# Mutating a minibinder against a DUF1311 domain-containing protein

The target was a DUF1311 domain-containing protein from an unclassified Ciceribacter.

Target sequence: MTIANRCWRRISSATGLAILALTLIAVERAEAEDDHIPFPKLQTETYCRELVAKMLDPAEQKQEYLKCMGEELLRSISARPYWDLLSGKKQRWLVERHYKEPRHQTYGTLQKYLEVEIGHACMARELDCQKK

Starting binder sequence: MLTEKEKEVVEEIREEMGEGMGDILEQLLKILKDHPAEEFVKIHRDEIRKLFSMVDKEDLREFLEEMLKEFKEKLPDNKQLIKFMKLLLKELEK

A model of the two together, with the target as the first chain:
Amino acid sequence: MTIANRCWRRISSATGLAILALTLIAVERAEAEDDHIPFPKLQTETYCRELVAKMLDPAEQKQEYLKCMGEELLRSISARPYWDLLSGKKQRWLVERHYKEPRHQTYGTLQKYLEVEIGHACMARELDCQKK
Amino acid sequence: MLTEKEKEVVEEIREEMGEGMGDILEQLLKILKDHPAEEFVKIHRDEIRKLFSMVDKEDLREFLEEMLKEFKEKLPDNKQLIKFMKLLLKELEK
């Protein structure tokens, strides 16, 4: 297999079919963009550190901190497509209503808020929720 | 603390695949500094499988295989990242 053939295979595979499937399929379906704001960057490290601060055993404290950090990463991944489905108006409303003090907010709670708002949009038939 | 090579790859991903994918890779690299890949997958298996169900399996396999190949070429010294990608592919096939 030549270097050029390998490069073409990389380029074709990296056209982002899998990338689009992982993170962006919902974004492309919502191409009628208004003033969308960026996905929130929450203070996960501060949250996870505070979550385990009372633990007495240092080994358990470290284990639970790493578990918290991993959970928040995975929840941020699952939340991003739902965030991108919301209008910019609803994105701003959600931040203003729930995220005034971001050090106490998590991607877990963000995911739950998004599930509620997407559910409302599905019931109002503003989104096609049967594809998945 | 990311190495200079890791920072370069994160920025390449940001440019090629978007800010979101770059942010995800950056956070993953930081976590895997202290969190063995096998332990991460064991603890989070159910949530990883839930994420896998959100996308087409064949598209995801192609993506994970391409990313594994890229990481072997560009970050060969990050053994935990490479192991993590292999573990994800293994989970996908179950």

All structures and binding changes described here were predicted by computation, not observed in experiments.

## Binder helices 2 and 3

The first mutant carried p.His44Ser, in helix 3 of the binder. In the starting design, which served as the baseline, His44 lay against Lys67, Gly70, Glu71 and Leu74 on a target helix. The modelled interaction became far weaker, and the mutant could not be placed reliably on the target. A glycine leaves a hollow on a helix surface, and the histidine ring probably covered the one at Gly70 in a way that the small serine could not.

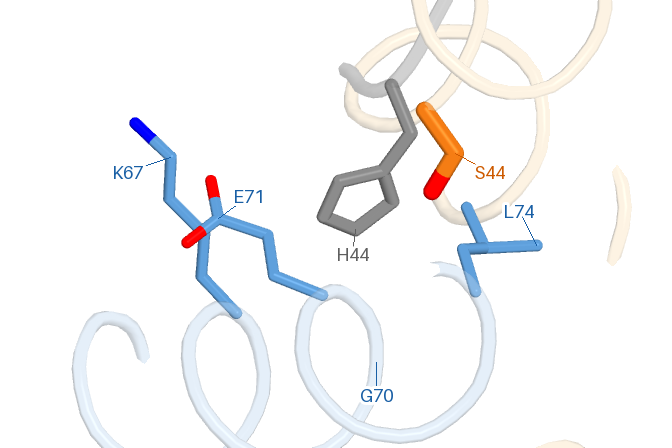
The site of p.His44Ser, with the old side chain in gray, the new one in orange, and target residues Lys67, Gly70, Glu71 and Leu74 in blue. Throughout, dashed lines are the polar contacts of just the one model drawn; the text follows the consensus of the predictions, so the two can differ.

Next door, p.Ile43Gln replaced an isoleucine that rested on the target's Lys67. This mutation was predicted to be severely damaging. No trustworthy arrangement of the complex emerged, so the glutamine's contacts were unknown. Lysine has a long hydrocarbon stem beneath its charged tip, and a branched, nonpolar side chain may have suited that stem better than a flexible amide.

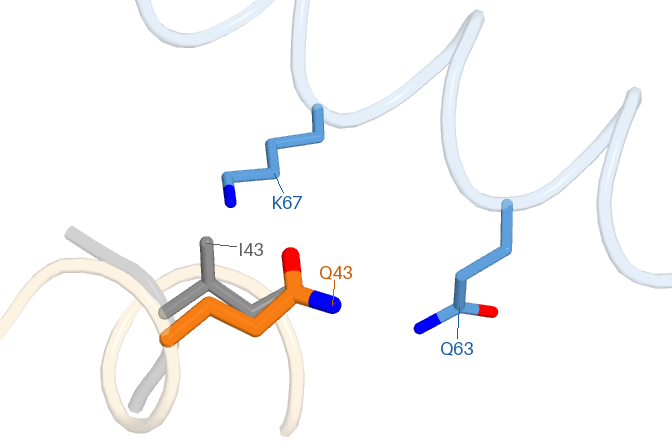
The p.Ile43Gln mutant overlaid on the baseline pose, beside target residues Gln63 and Lys67.

In helix 2, p.Leu28Ala shortened a leucine that leaned on the target's Leu73. The predicted effect was negative. Alanine only grazed Leu73 and the binder shifted, separating its Phe40, Val55 and Phe63 from the target's Leu74, Leu22 and Ile19, respectively. The leucine's bulk probably both covered a hydrophobic spot and helped seat the rest of the binder.

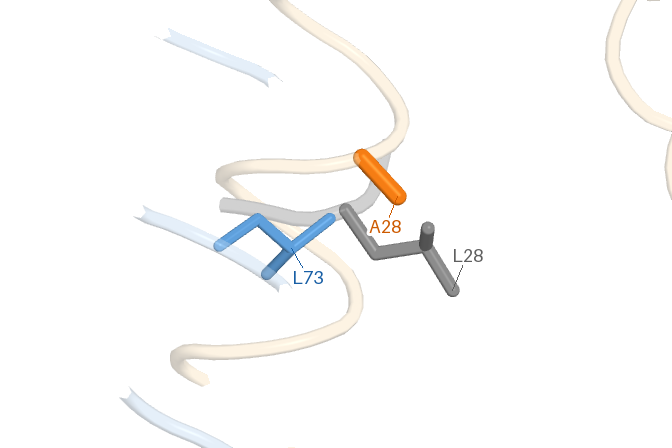
A close view of p.Leu28Ala and the target's Leu73.

## Either side of the loop between helices 3 and 4

The mutation p.Asp59Phe put an aromatic ring in helix 4, where the aspartate had only brushed the target's Ala18. It was predicted to be tolerated, with no real gain, and the starting design remained the baseline. Phe59 settled against Ala18, while the binder's Phe63 traded the target's Ile19 for Leu20. Closer contact with a small alanine apparently added too little to matter.

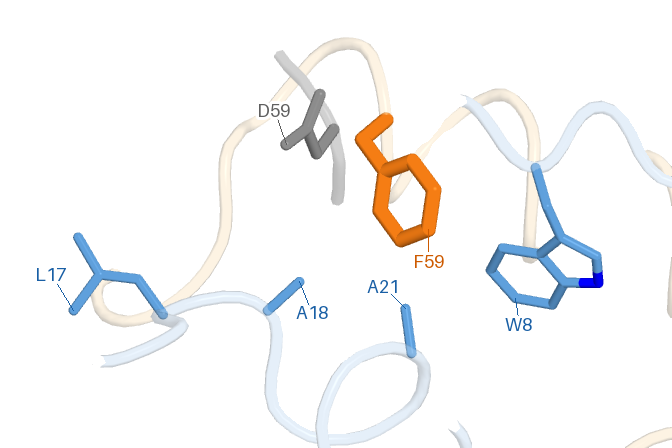
The site of p.Asp59Phe, with target residues Trp8, Leu17, Ala18 and Ala21.

Back in helix 3, p.Leu51Ile altered a leucine that touched the target's Leu74, Ile77 and Ser78. The modelled interaction got stronger, and this mutant became the baseline. Ile51 kept Leu74 and Ile77 but let go of Ser78. The pose also shifted, bringing the binder's Asp34 against the target's Lys62 and the binder's Met54 against the target's Pro81. Isoleucine has the same size as leucine but branches nearer the backbone, so the benefit probably came from shape, which may have let the binder engage a longer stretch of the target.

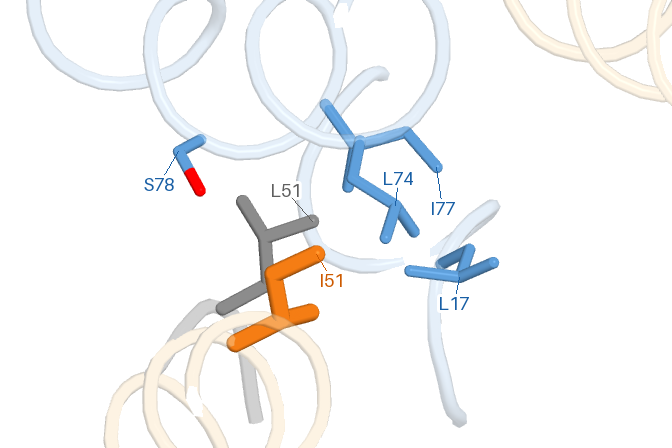
The p.Leu51Ile mutation among target residues Leu17, Leu74, Ile77 and Ser78.

## The rim near the target's N-terminal region

On the new baseline, p.Glu12Gln removed a charge from helix 1, at a residue with no lasting contact with the target. The predicted effect was neutral, and the mutation was not kept. Glutamine found no steady partner either. The binder moved, parting its Ile24 from the target's Leu73 and its Asp34 from the target's Lys62, which suggested that these particular contacts were worth little as they stood.

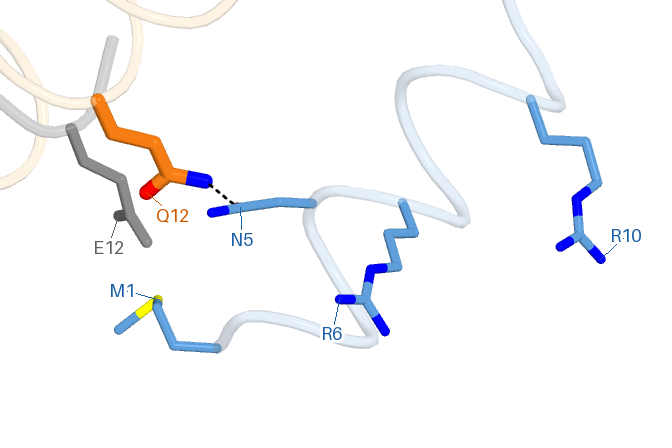
The site of p.Glu12Gln, with target residues Met1, Asn5, Arg6 and Arg10.

The mutation p.Met21Ile changed a helix 2 methionine that also lacked a regular partner on the target. The modelled interaction was about as strong as before, and the baseline stood. Ile21 made no persistent contact. As the pose shifted, the same Ile24 and Asp34 contacts disappeared, along with a salt bridge from the binder's Glu19 to the target's Lys41, which therefore seemed dispensable too.

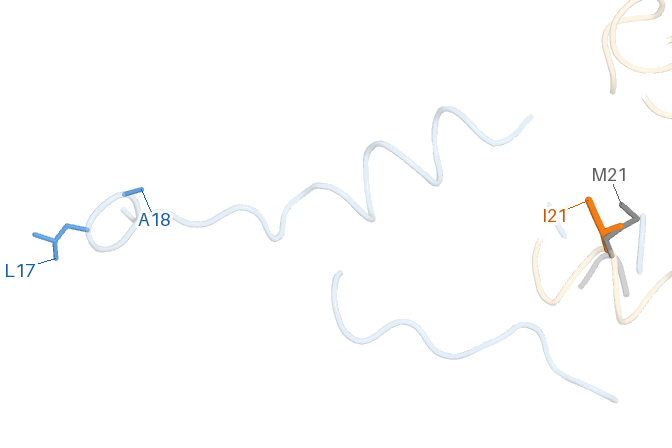
A close view of p.Met21Ile with target residues Leu17 and Ala18.

In helix 4, p.Lys74Glu reversed the charge of a lysine that did not steadily touch the target in this baseline. The mutation was predicted to be harmless but no help, and was set aside. Glu74 formed a salt bridge with the target's Arg6, and the binder's Arg14 no longer sat near the like charge of the target's Lys41, although the Ile24 and Asp34 contacts were lost again. Gains and losses may have cancelled, or each may have been small, as exposed charge pairs screened by water often are.

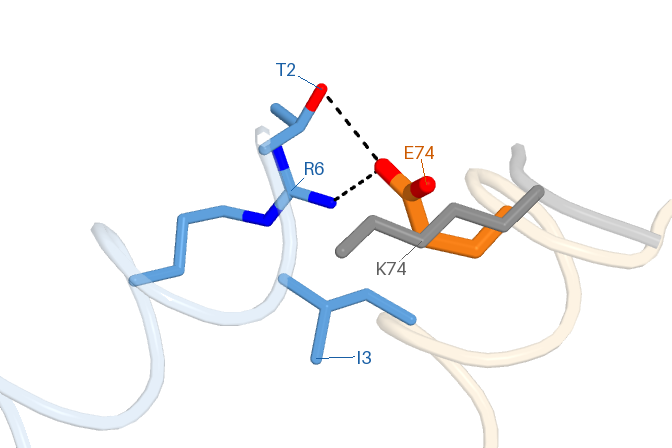
The p.Lys74Glu mutation beside target residues Thr2, Ile3 and Arg6.

## The loop between helices 2 and 3

The mutation p.His35Met replaced a loop histidine that sat against the target's Leu66. It was predicted to be advantageous and joined p.Leu51Ile in the baseline. Met35 still lay on Leu66, but the pose adjusted: the binder's Asp34 gained a salt bridge with the target's Lys62, while the binder's Phe63 left the target's Thr15. A flexible, nonpolar methionine probably matched the leucine better than a polar ring did, and the neighbouring charge pair may have contributed.

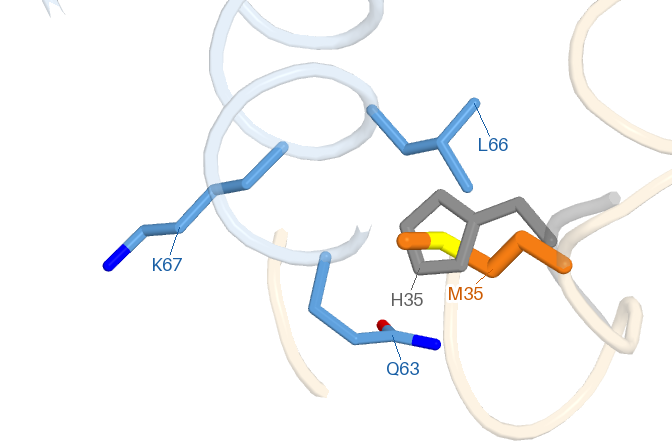
The site of p.His35Met, with target residues Gln63, Leu66 and Lys67.

## Charged residues around the target's N-terminus and Lys41

With both mutations in place, p.Glu16Asp shortened a glutamate in helix 1. Glu16 had hydrogen-bonded to the target's Thr2 and to the backbone of its Ala4, while also resting on that alanine. The predicted effect was negligible, so the baseline was unchanged. Asp16 stayed against Ala4 but made neither hydrogen bond. Such bonds near a chain end may have offered little over bonds to water.

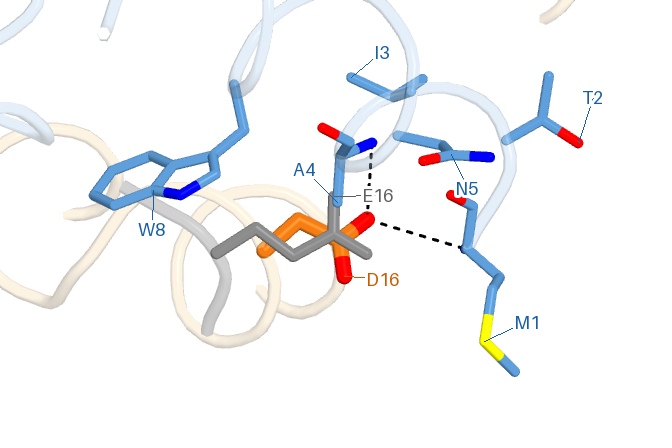
The p.Glu16Asp mutation with target residues Met1 through Asn5 and Trp8.

In helix 2, p.Asp23Arg reversed the charge of an aspartate that formed a salt bridge with the target's Lys41. This was predicted to be very harmful, and no dependable pose was found. The likely cause was that an attraction had become a repulsion between positive charges, although the much greater bulk of arginine could also have played a part.

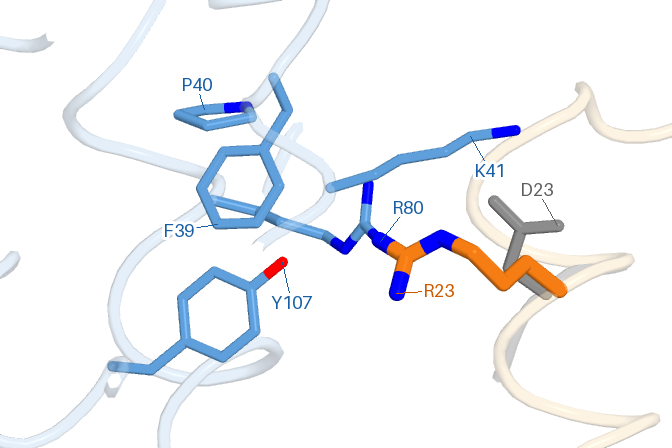
The p.Asp23Arg mutant overlaid on the baseline pose, with target residues Phe39, Pro40, Lys41, Arg80 and Tyr107.

The binder's position 74 changed again in p.Lys74Val; in the current baseline, the lysine lay against the target's Ile3. The modelled interaction hardly changed, and the mutation was not retained. Valine had no stable contact with the target. Since lysine, glutamate and valine had all performed similarly, this position appeared to contribute little.

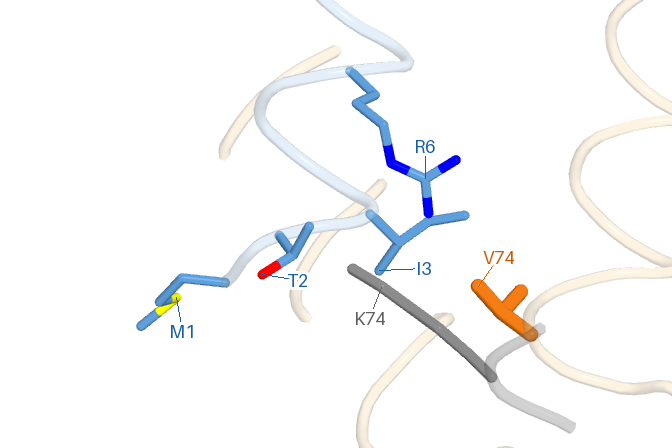
A close view of p.Lys74Val with target residues Met1, Thr2, Ile3 and Arg6.

Also in helix 4, p.Glu66Trp replaced a glutamate that touched the target's Cys7 and Arg10 and formed a salt bridge with the latter. The mutation was predicted to be tolerated without benefit, leaving the baseline as it was. Despite its size, tryptophan found no lasting hold on the target. The Arg10 salt bridge thus seemed unnecessary, a reminder that seeing a contact in a model does not establish its importance.

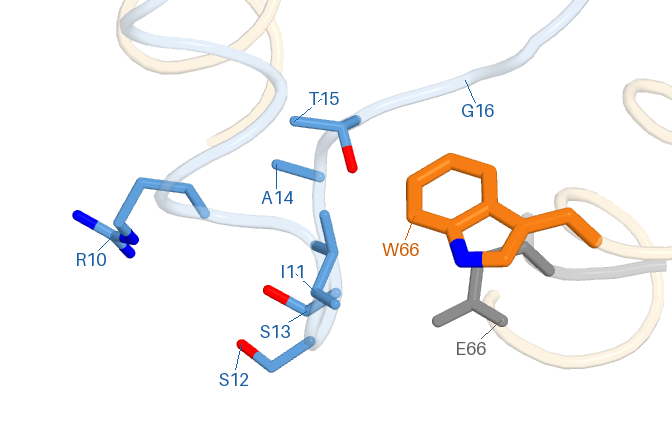
The site of p.Glu66Trp, alongside target residues Arg10 through Gly16.

The mutation p.Glu19Ala trimmed a helix 2 glutamate that had no consistent target partner in this baseline. Its predicted effect was neither positive nor negative, and it was not carried forward. Ala19 likewise made no steady contact, while the binder's Asp23 nestled against the target's Lys41. Removing this acid probably cost nothing because Asp23 was still there to pair with the lysine.

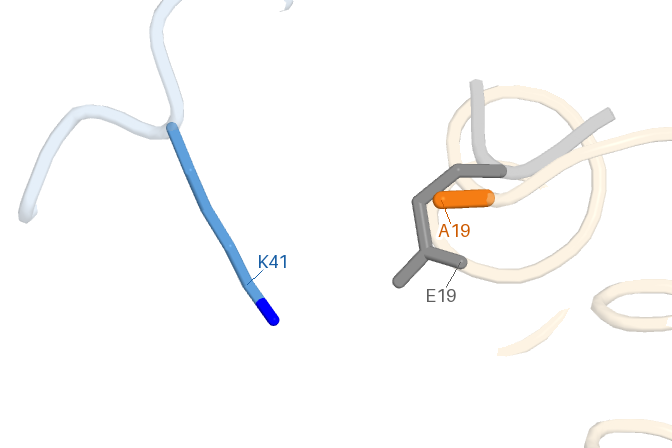
The p.Glu19Ala mutation and the target's Lys41.

## The target-facing sides of helices 3, 4 and 2

With p.His44Lys, a long, positively charged side chain replaced the histidine that covered the target's Lys67, Gly70, Glu71 and Leu74. The predicted effect was strongly negative, and the binder's placement became uncertain. Lysine could in principle have paired with Glu71, but it may also have been repelled by Lys67. Because both short serine and long lysine fared so badly, the simplest inference was that this site favored the compact, flat ring of histidine.

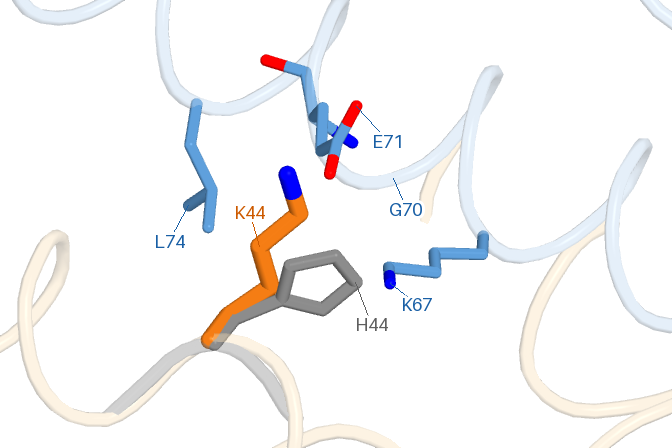
The p.His44Lys mutant overlaid on the baseline pose, with target residues Lys67, Gly70, Glu71 and Leu74.

In helix 4, p.Phe63His substituted a more polar ring for a phenylalanine lying on the target's Ile19 and Leu20. It was predicted to be harmless, though no improvement on the baseline. The pose shifted, and His63 rested on the target's Thr15 instead. Phe63 had already changed partners in earlier mutants, which suggested a loosely defined contact rather than a fitted pocket.

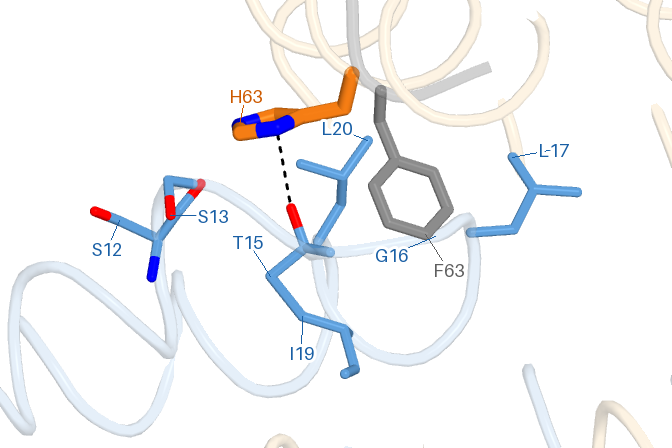
The site of p.Phe63His, with target residues including Thr15, Ile19 and Leu20.

The mutation p.Asp59Glu lengthened an aspartate that now skimmed the target's Ala14, Thr15 and Gly16. The modelled interaction stayed much the same, as did the baseline. Glu59 made only glancing contact with the target's Ser13, Ala14 and Thr15. Together with the earlier phenylalanine result, this pointed to a peripheral position with little chemical preference.

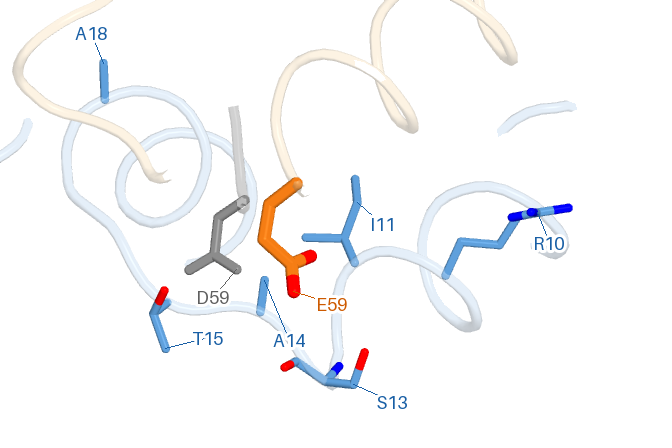
A close view of p.Asp59Glu with target residues including Ser13, Ala14, Thr15 and Ala18.

In helix 2, p.Gln27Tyr enlarged a glutamine that lightly touched the target's Glu45, Met69 and Leu73. The modelled interaction got much weaker, and the mutation was dropped. Tyr27 nevertheless hydrogen-bonded to the target's Thr44 and pressed against Met69 and Leu73, while the binder's Met54 lost the target's Pro81. These contacts did not readily explain so large a decline, although the rigid ring may have disturbed the fit farther along the interface.

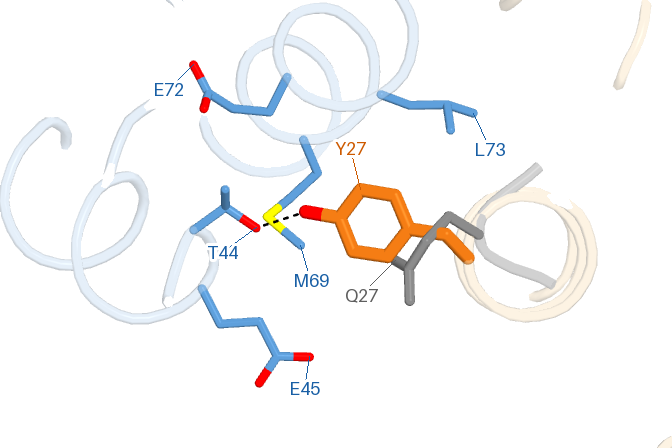
The p.Gln27Tyr mutation among target residues Thr44, Glu45, Met69, Glu72 and Leu73.

## The interface as a whole

The best design combined p.Leu51Ile and p.His35Met. Its modelled interaction was far stronger than that of the starting binder, and its interface was predicted with confidence.

Final binder sequence: MLTEKEKEVVEEIREEMGEGMGDILEQLLKILKDMPAEEFVKIHRDEIRKIFSMVDKEDLREFLEEMLKEFKEKLPDNKQLIKFMKLLLKELEK

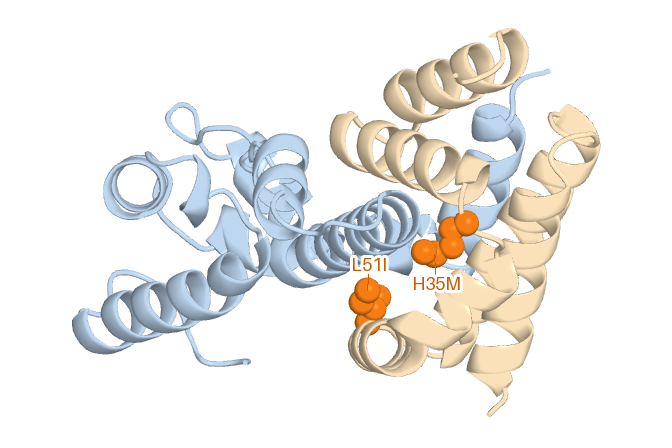
The whole final complex, with the target in pale blue, the binder in pale orange, and the side chains introduced by p.His35Met and p.Leu51Ile as orange spheres.

The predictions favored a binder whose helices 2 and 3 fitted closely along the target's helical surface from Lys62 to Pro81. Among the residues tried, that meant histidine at binder position 44 over the target's Gly70, isoleucine at 43 against Lys67, and a full-sized leucine at 28 on Leu73. The improvements came from nonpolar side chains at existing contacts: isoleucine at 51 on the target's Leu74 and Ile77, and methionine at 35 on its Leu66. Beside this surface, the predictions favored keeping the binder's acidic Asp23 opposite the target's Lys41.

They disfavored serine or lysine at binder position 44, a polar amide at 43, a small side chain at 28, a bulky positive residue at 23 and tyrosine at 27. The substitutions tried at positions 12, 16, 19, 21, 59, 63, 66 and 74, mostly near the target's N-terminal region, were predicted to be tolerated but brought no advantage, even when they added contacts.